# Side-chain replacements in a minibinder against a Bacteroidota toxin

The target was a toxin from Bacteroidota, or possibly one domain of it.

Target sequence: MNSYILSLKADNDLDDITDYTLEVWGENQTHDYVTQLLLCLQSLADKPELGRSAAEYGLSLKRYNYKAHTIFYEPTKKGIFIVRILGQKQDFKRHM

Starting binder: MSYKRRRMRLFFKILKDLLEHIDEYAKMTDEEIVAELKKKLPEYDPEDVRELALFVIDIVRARQ

Structure prediction before any mutation:
Amino acid sequence: MNSYILSLKADNDLDDITDYTLEVWGENQTHDYVTQLLLCLQSLADKPELGRSAAEYGLSLKRYNYKAHTIFYEPTKKGIFIVRILGQKQDFKRHM
Amino acid sequence: MSYKRRRMRLFFKILKDLLEHIDEYAKMTDEEIVAELKKKLPEYDPEDVRELALFVIDIVRARQ
Repeated sequence: MNSYILSLKADNDLDDITDYTLEVWGENQTHDYVTQLLLCLQSLADKPELGRSAAEYGLSLKRYNYKAHTIFYEPTKKGIFIVRILGQKQDFKRHM
Repeated sequence: MSYKRRRMRLFFKILKDLLEHIDEYAKMTDEEIVAELKKKLPEYDPEDVRELALFVIDIVRARQ
């Protein structure tokens, strides 16, 4: 089974998503959404080809849309390196 | 931070760590996993770590 590694910024992105969802929608929705998001990261580690090119934001960068968020990652020999996890309403150029 | 928010953070820290190191944890017993997580998360109540770790282990195994 391949693995993913979170960048420091991506780890903070997950904390921010968890905090925001907890404040706005409460425990049940946060549990469901963030659990499925983390499982999605593992699915991408197993099949890095599921994402599409994001070379306009960085060489070798890929992106995958999961509901309200876009996962930016780079393939590695053992899986993927998660660069950022950004809300789809964010300006990706300013946050990348 | 409220106890509720702190437990939510702990739950997802455990889930993240299990998924990031899934091949390593797959070779371990439940008690070995709990002991490792207690070492990684000394800032959290060890009884909370144990409780949530056992719950997360079940979640991860059920989805494989």

All structures and binding outcomes described here were predicted by computer, not measured.

Mutant 1. The first replacement was Ile22 to Trp in the binder's second helix, where isoleucine had rested against the target's Met1. Predicted affinity stayed about level with the starting design, which was kept. Tryptophan also lay against Met1, so its larger surface apparently found nothing more to grip.

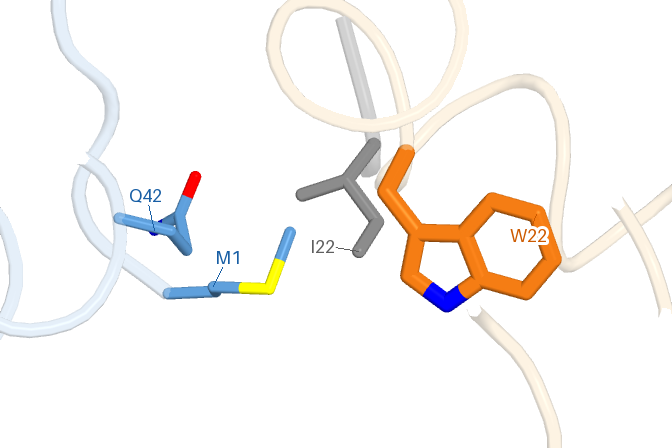
Ile22 to Trp is shown with the old side chain in gray, the new one in orange and the target's Met1 and Gln42 in blue. Here and below, any dashes link polar atoms that lie close in one sampled model; the text follows the consensus of the predictions, so the two can differ.

Mutant 2. Ile59 to Leu changed a residue in the binder's fourth helix that only grazed the target's His31. In silico, it looked like a wash and was not kept. Leucine met the target's Thr35 and a few contacts shifted elsewhere, but the two similar hydrophobic side chains seemed to serve equally well.

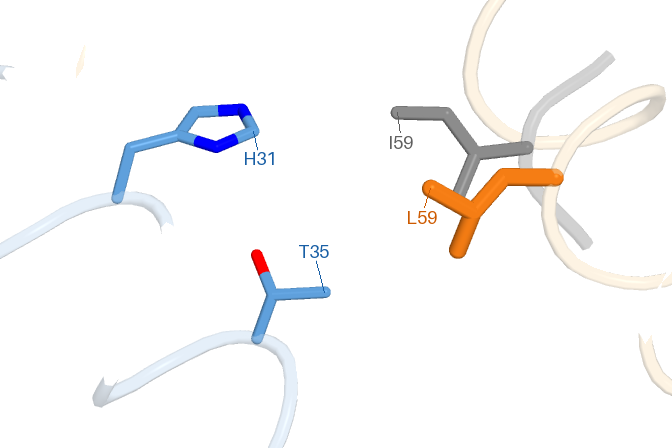
Ile59 to Leu is shown beside the target's His31 and Thr35.

Mutant 3. Phe55 to Asp, also in the fourth helix, removed a ring that merely brushed the target's His31. This seemed to help predicted binding, and the mutant became the best design so far. Aspartate made no consistent contact with the target, so the contacts did not explain the gain.

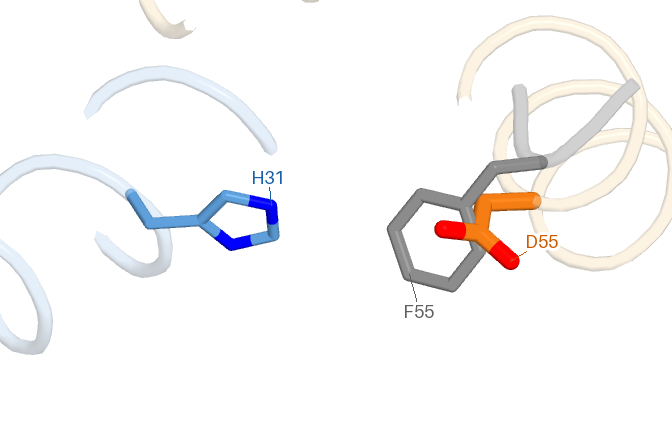
Phe55 to Asp is shown with the target's His31.

Mutant 4. Met8 to Tyr altered a first-helix residue nestled among the target's Leu22, Glu27, Thr30 and His31. With this replacement, engagement of the target was predicted to be impaired, and methionine stayed. No reliable bound arrangement emerged, so it was only a guess that a rigid ring fitted less well than a flexible chain.

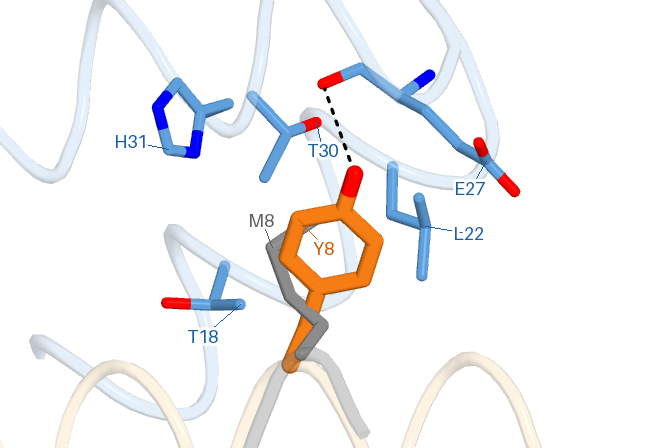
Met8 to Tyr is shown among the target's Leu22, Glu27, Thr30 and His31.

Mutant 5. Lys16 to Phe and Ile22 to Tyr were made together. The first-helix lysine had formed a salt bridge with the target's Asp11 and touched its Leu38, while the isoleucine had contacted its Met1. Swapped into the best design so far, the pair weakened modelled binding and was dropped. Phenylalanine lay against the target's Tyr4, and the new tyrosine found no lasting partner. Losing the salt bridge was a plausible cost, though either replacement could have been responsible.

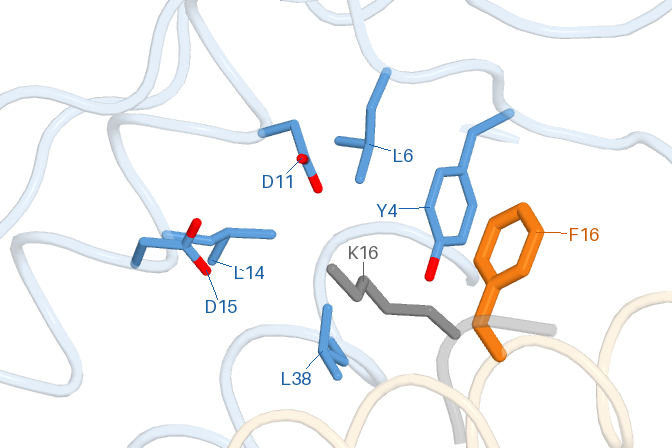
Lys16 to Phe is shown near the target's Tyr4, Asp11 and Leu38.

Mutant 6. Ile59 to Lys put a charge where isoleucine now leaned on the target's Thr35. Applied to the best design so far, it disfavored computed binding and was set aside. Lysine lay against the target's His31 instead, suggesting that a long, charged chain was a poor substitute for a compact hydrophobic one beside Thr35.

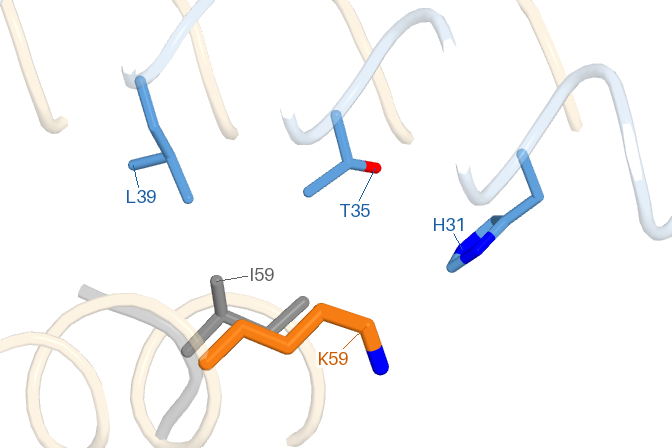
Ile59 to Lys is shown with the target's His31, Thr35 and Leu39.

Mutant 7. Ile59 to Tyr placed an aromatic ring at the same contact with the target's Thr35. Predicted affinity decreased relative to the best design so far, so isoleucine remained. Tyrosine still reached Thr35, but the binder's Met8, Phe12 and Arg63 each lost a contact, although Phe12 gained another. The bulky ring may have nudged the binder out of position.

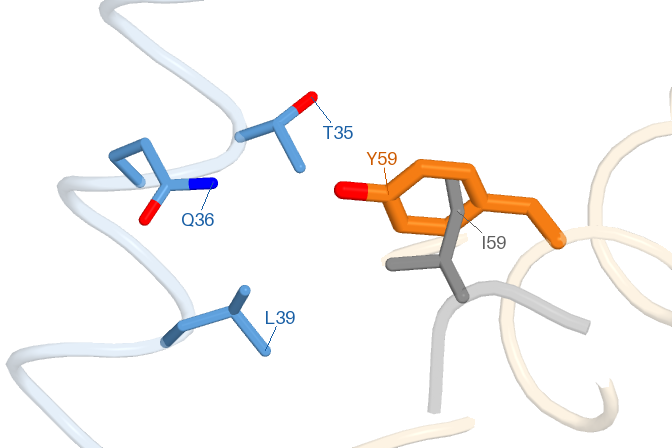
Ile59 to Tyr is shown beside the target's Thr35, Gln36 and Leu39.

Mutant 8. Lys4 to Gln in the first helix was paired with Arg63 to Lys in the fourth. The lysine had skimmed the target's Glu27, and the arginine had rested on its Leu39 and hydrogen-bonded to its Ser43. Checked in silico, the pair looked about even and was not adopted. Gln4 lay against Glu27 and hydrogen-bonded to it, while Lys63 kept only the Leu39 contact. The gained and lost bonds may have cancelled, or neither may have mattered much.

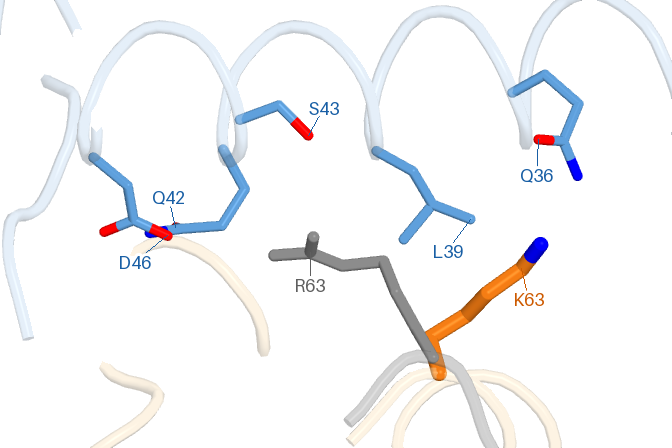
Arg63 to Lys is shown near the target's Leu39, Gln42 and Ser43.

Mutant 9. Leu15 to Tyr and Glu20 to Lys both fell in the first helix. The leucine had sat against the target's Thr35 and Leu38, whereas the glutamate had scarcely reached its Tyr4 and Leu6. Together they seemed to hurt predicted binding, and neither was kept. Tyr15 retained the leucine's partners and Lys20 had no stable contact, while the binder's Leu19 and Ile22 lost packing. Crowding by tyrosine was one possible cause, but it could not be separated from the charge reversal.

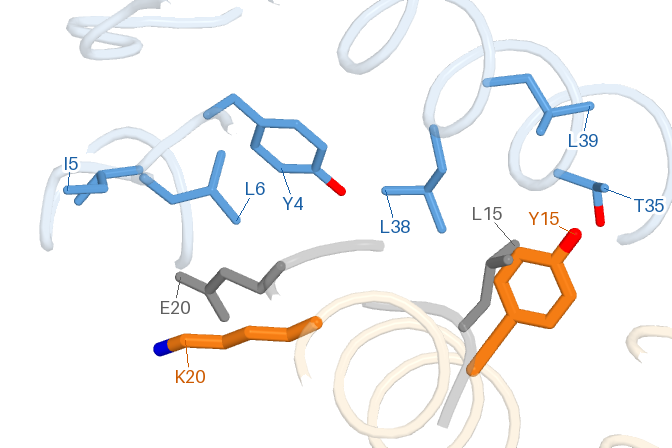
Leu15 to Tyr and Glu20 to Lys are shown with the target's Tyr4, Leu6, Thr35 and Leu38.

Mutant 10. Met8 to Trp enlarged the side chain lying among the target's Leu22, Glu27, Thr30 and His31. A binder carrying it was expected to engage the target less well, and it was discarded. Tryptophan added a hydrogen bond to Glu27 but missed Thr30, and the binder's Arg5 and Phe12 lost some packing. The large ring probably disturbed the fit more than the bond could repay.

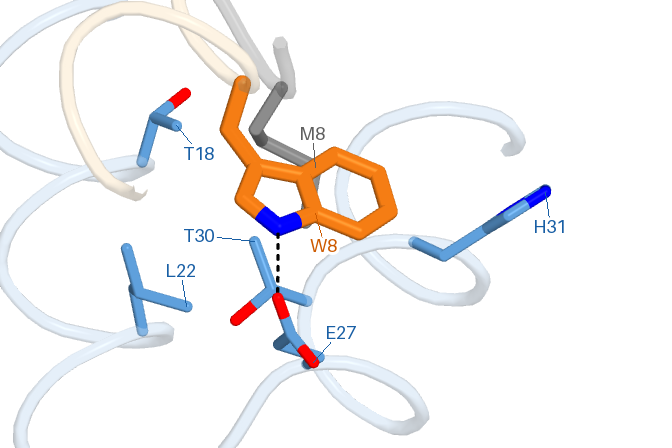
Met8 to Trp is shown among the target's Leu22, Glu27, Thr30 and His31.

Mutant 11. Met8 to Lys brought a positive charge to that same patch around the target's Glu27. Introduced into the best design so far, it impaired modelled binding and was left out. Lysine touched the target's Leu22, formed a salt bridge with its Glu27 and hydrogen-bonded to its His31, but gave up much of methionine's packing. Taken with the two aromatic mutants, this suggested that the site preferred a chain both flexible and nonpolar.

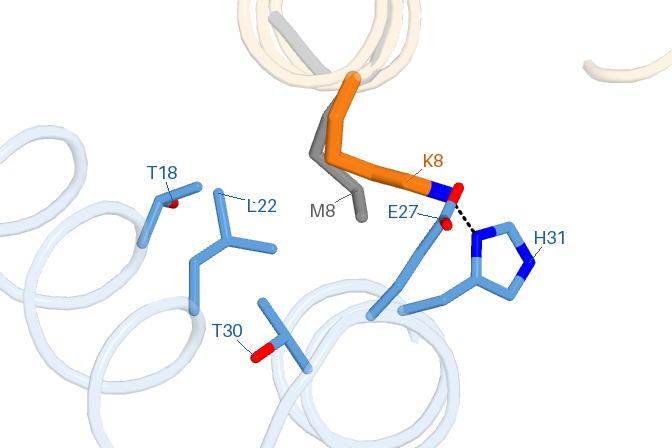
Met8 to Lys is shown with the target's Leu22, Glu27, Thr30 and His31.

Mutant 12. Leu19 to Gln changed a first-helix residue that contacted the target's Tyr4, Leu38, Leu39 and Gln42. Applied to the best design so far, it favored predicted binding and was carried forward alongside Asp55. Glutamine stayed against Tyr4 and hydrogen-bonded both to it and to the backbone of Leu38, while the binder's Asp23 reached the target's Met1. An amide can donate and accept hydrogen bonds, and these probably outweighed the lost hydrophobic contact.

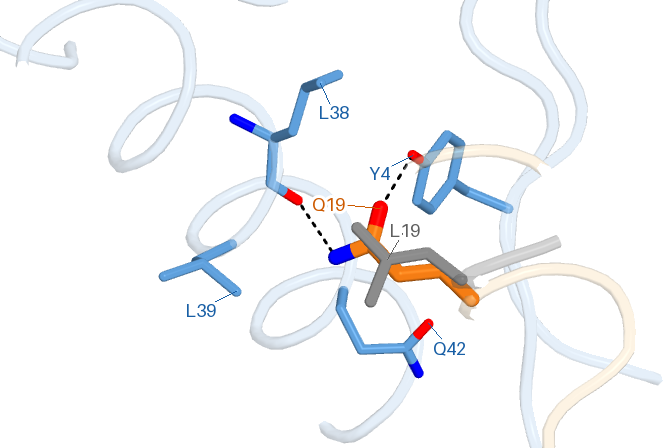
Leu19 to Gln is shown among the target's Tyr4, Leu38, Leu39 and Gln42.

Mutant 13. Phe12 to Ala was combined with Ile22 to Pro. The first-helix phenylalanine had pressed on the target's Thr18, Val34, Thr35 and Leu38, and the isoleucine on its Met1. Predicted affinity increased greatly over the best design so far, and both replacements were kept. Alanine made only glancing contact, while proline touched the target's Met1 and Ser3. Among other shifts, the binder's Lys13 gained a salt bridge to the target's Asp15, and the binder's Arg5 lost one to the target's Asp19. Removing the ring may have let the helix settle differently, or proline may have shaped the nearby backbone, but neither replacement was tested alone.

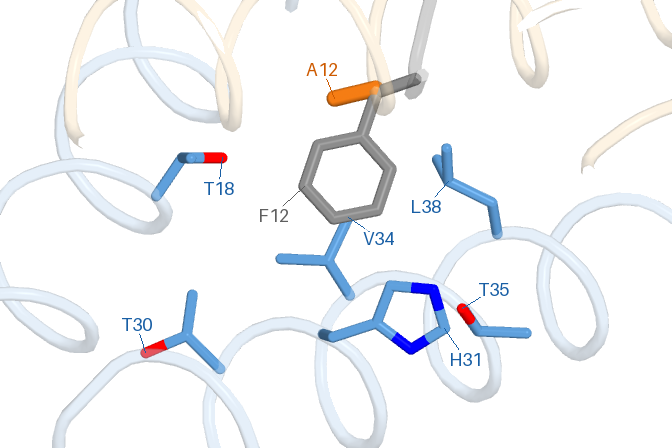
Phe12 to Ala is shown near the target's Thr18, Val34, Thr35 and Leu38.

Mutant 14. Arg9 to Lys and Glu20 to Phe were made in the first helix. The arginine had formed salt bridges with the target's Asp15 and Asp19, and the glutamate now lay against its Tyr4 and Ile5 and hydrogen-bonded to its Leu6 backbone. In silico, this looked like a large downgrade and was rejected. Lys9 bridged only to Asp19, Phe20 touched only Tyr4, and the binder's Lys13 lost its bridge to Asp15. Polar contacts lost at either position could have caused the drop.

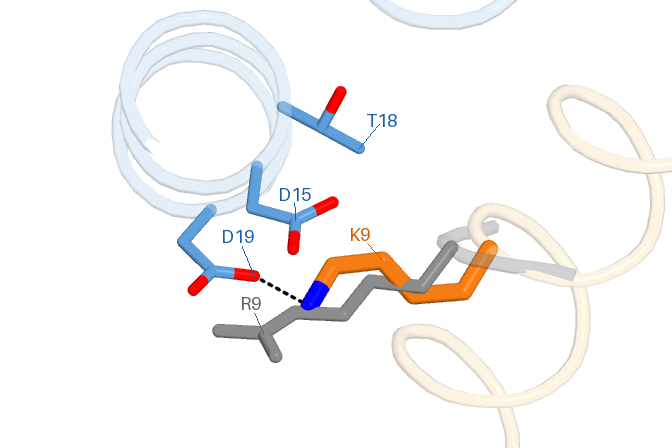
Arg9 to Lys is shown beside the target's Asp15, Thr18 and Asp19.

Mutant 15. Arg9 to Met, made alone, removed the charge that paired with the target's Asp15 and Asp19. It seemed to hurt predicted binding severely, and arginine was retained. Methionine rested on the target's Asp15 and Thr18 but could form no salt bridge, and the binder's Lys13 and Glu20 also lost contacts. Although the binder's Arg5 took up a bridge to Asp19, it apparently could not stand in for an arginine spanning both acids.

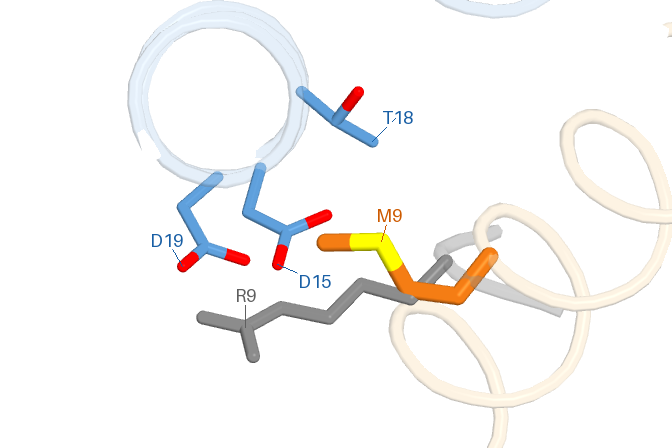
Arg9 to Met is shown with the target's Asp15, Thr18 and Asp19.

Mutant 16. Phe11 to Gln exchanged a first-helix ring that lay against the target's His31. Applied to the best design so far, it strongly disfavored computed binding and was not kept. The mutant could not be placed reliably on the target, so no new contacts could be read. The ring may have been needed to cover His31 or to support the binder's own fold.

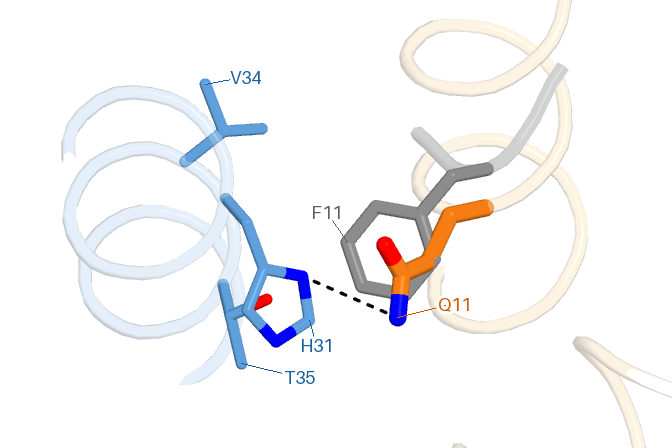
Phe11 to Gln is shown near the target's His31, Val34 and Thr35.

The best design overall was mutant 13, which carried Phe12 to Ala, Leu19 to Gln, Ile22 to Pro and Phe55 to Asp. Its predicted binding was far better than that of the starting design, and its interface was modelled with confidence.

Final binder: MSYKRRRMRLFAKILKDLQEHPDEYAKMTDEEIVAELKKKLPEYDPEDVRELALDVIDIVRARQ

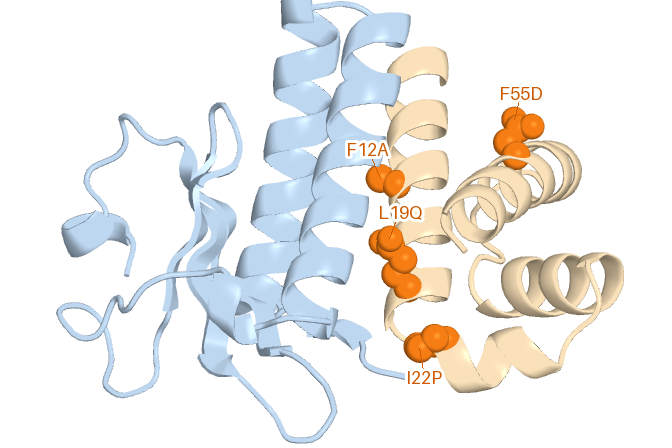
The whole final complex is shown with the target in pale blue, the binder in pale orange and the side chains that differ from the start as orange spheres.

Against this target, the predictions favored an interface carried mainly by the binder's first helix. Positive side chains faced the target's acids, with binder Arg9 spanning Asp15 and Asp19, binder Lys13 meeting Asp15, and binder Lys16 meeting Asp11. Nonpolar contact came from a flexible Met8 between the target's Leu22 and His31, an aromatic Phe11 on that histidine, and compact Leu15 and Ile59 at the target's Thr35, with leucine serving about as well at position 59. Near the target's Tyr4, the predictions favored the hydrogen-bonding side chains of binder Gln19 and Glu20. They also favored the binder's Ala12 and Pro22 as a pair, and its Asp55 for reasons the contacts did not reveal.

The predictions argued against removing the binder's charge at position 9 or its ring at 11, and against aromatic rings or lysine at 8 and 59. Aromatic residues at 15, 16 and 20 also fared poorly, though each was tried only alongside another replacement. A new hydrogen bond or salt bridge did not by itself ensure better predicted binding, which seemed to depend as much on the contacts given up in exchange.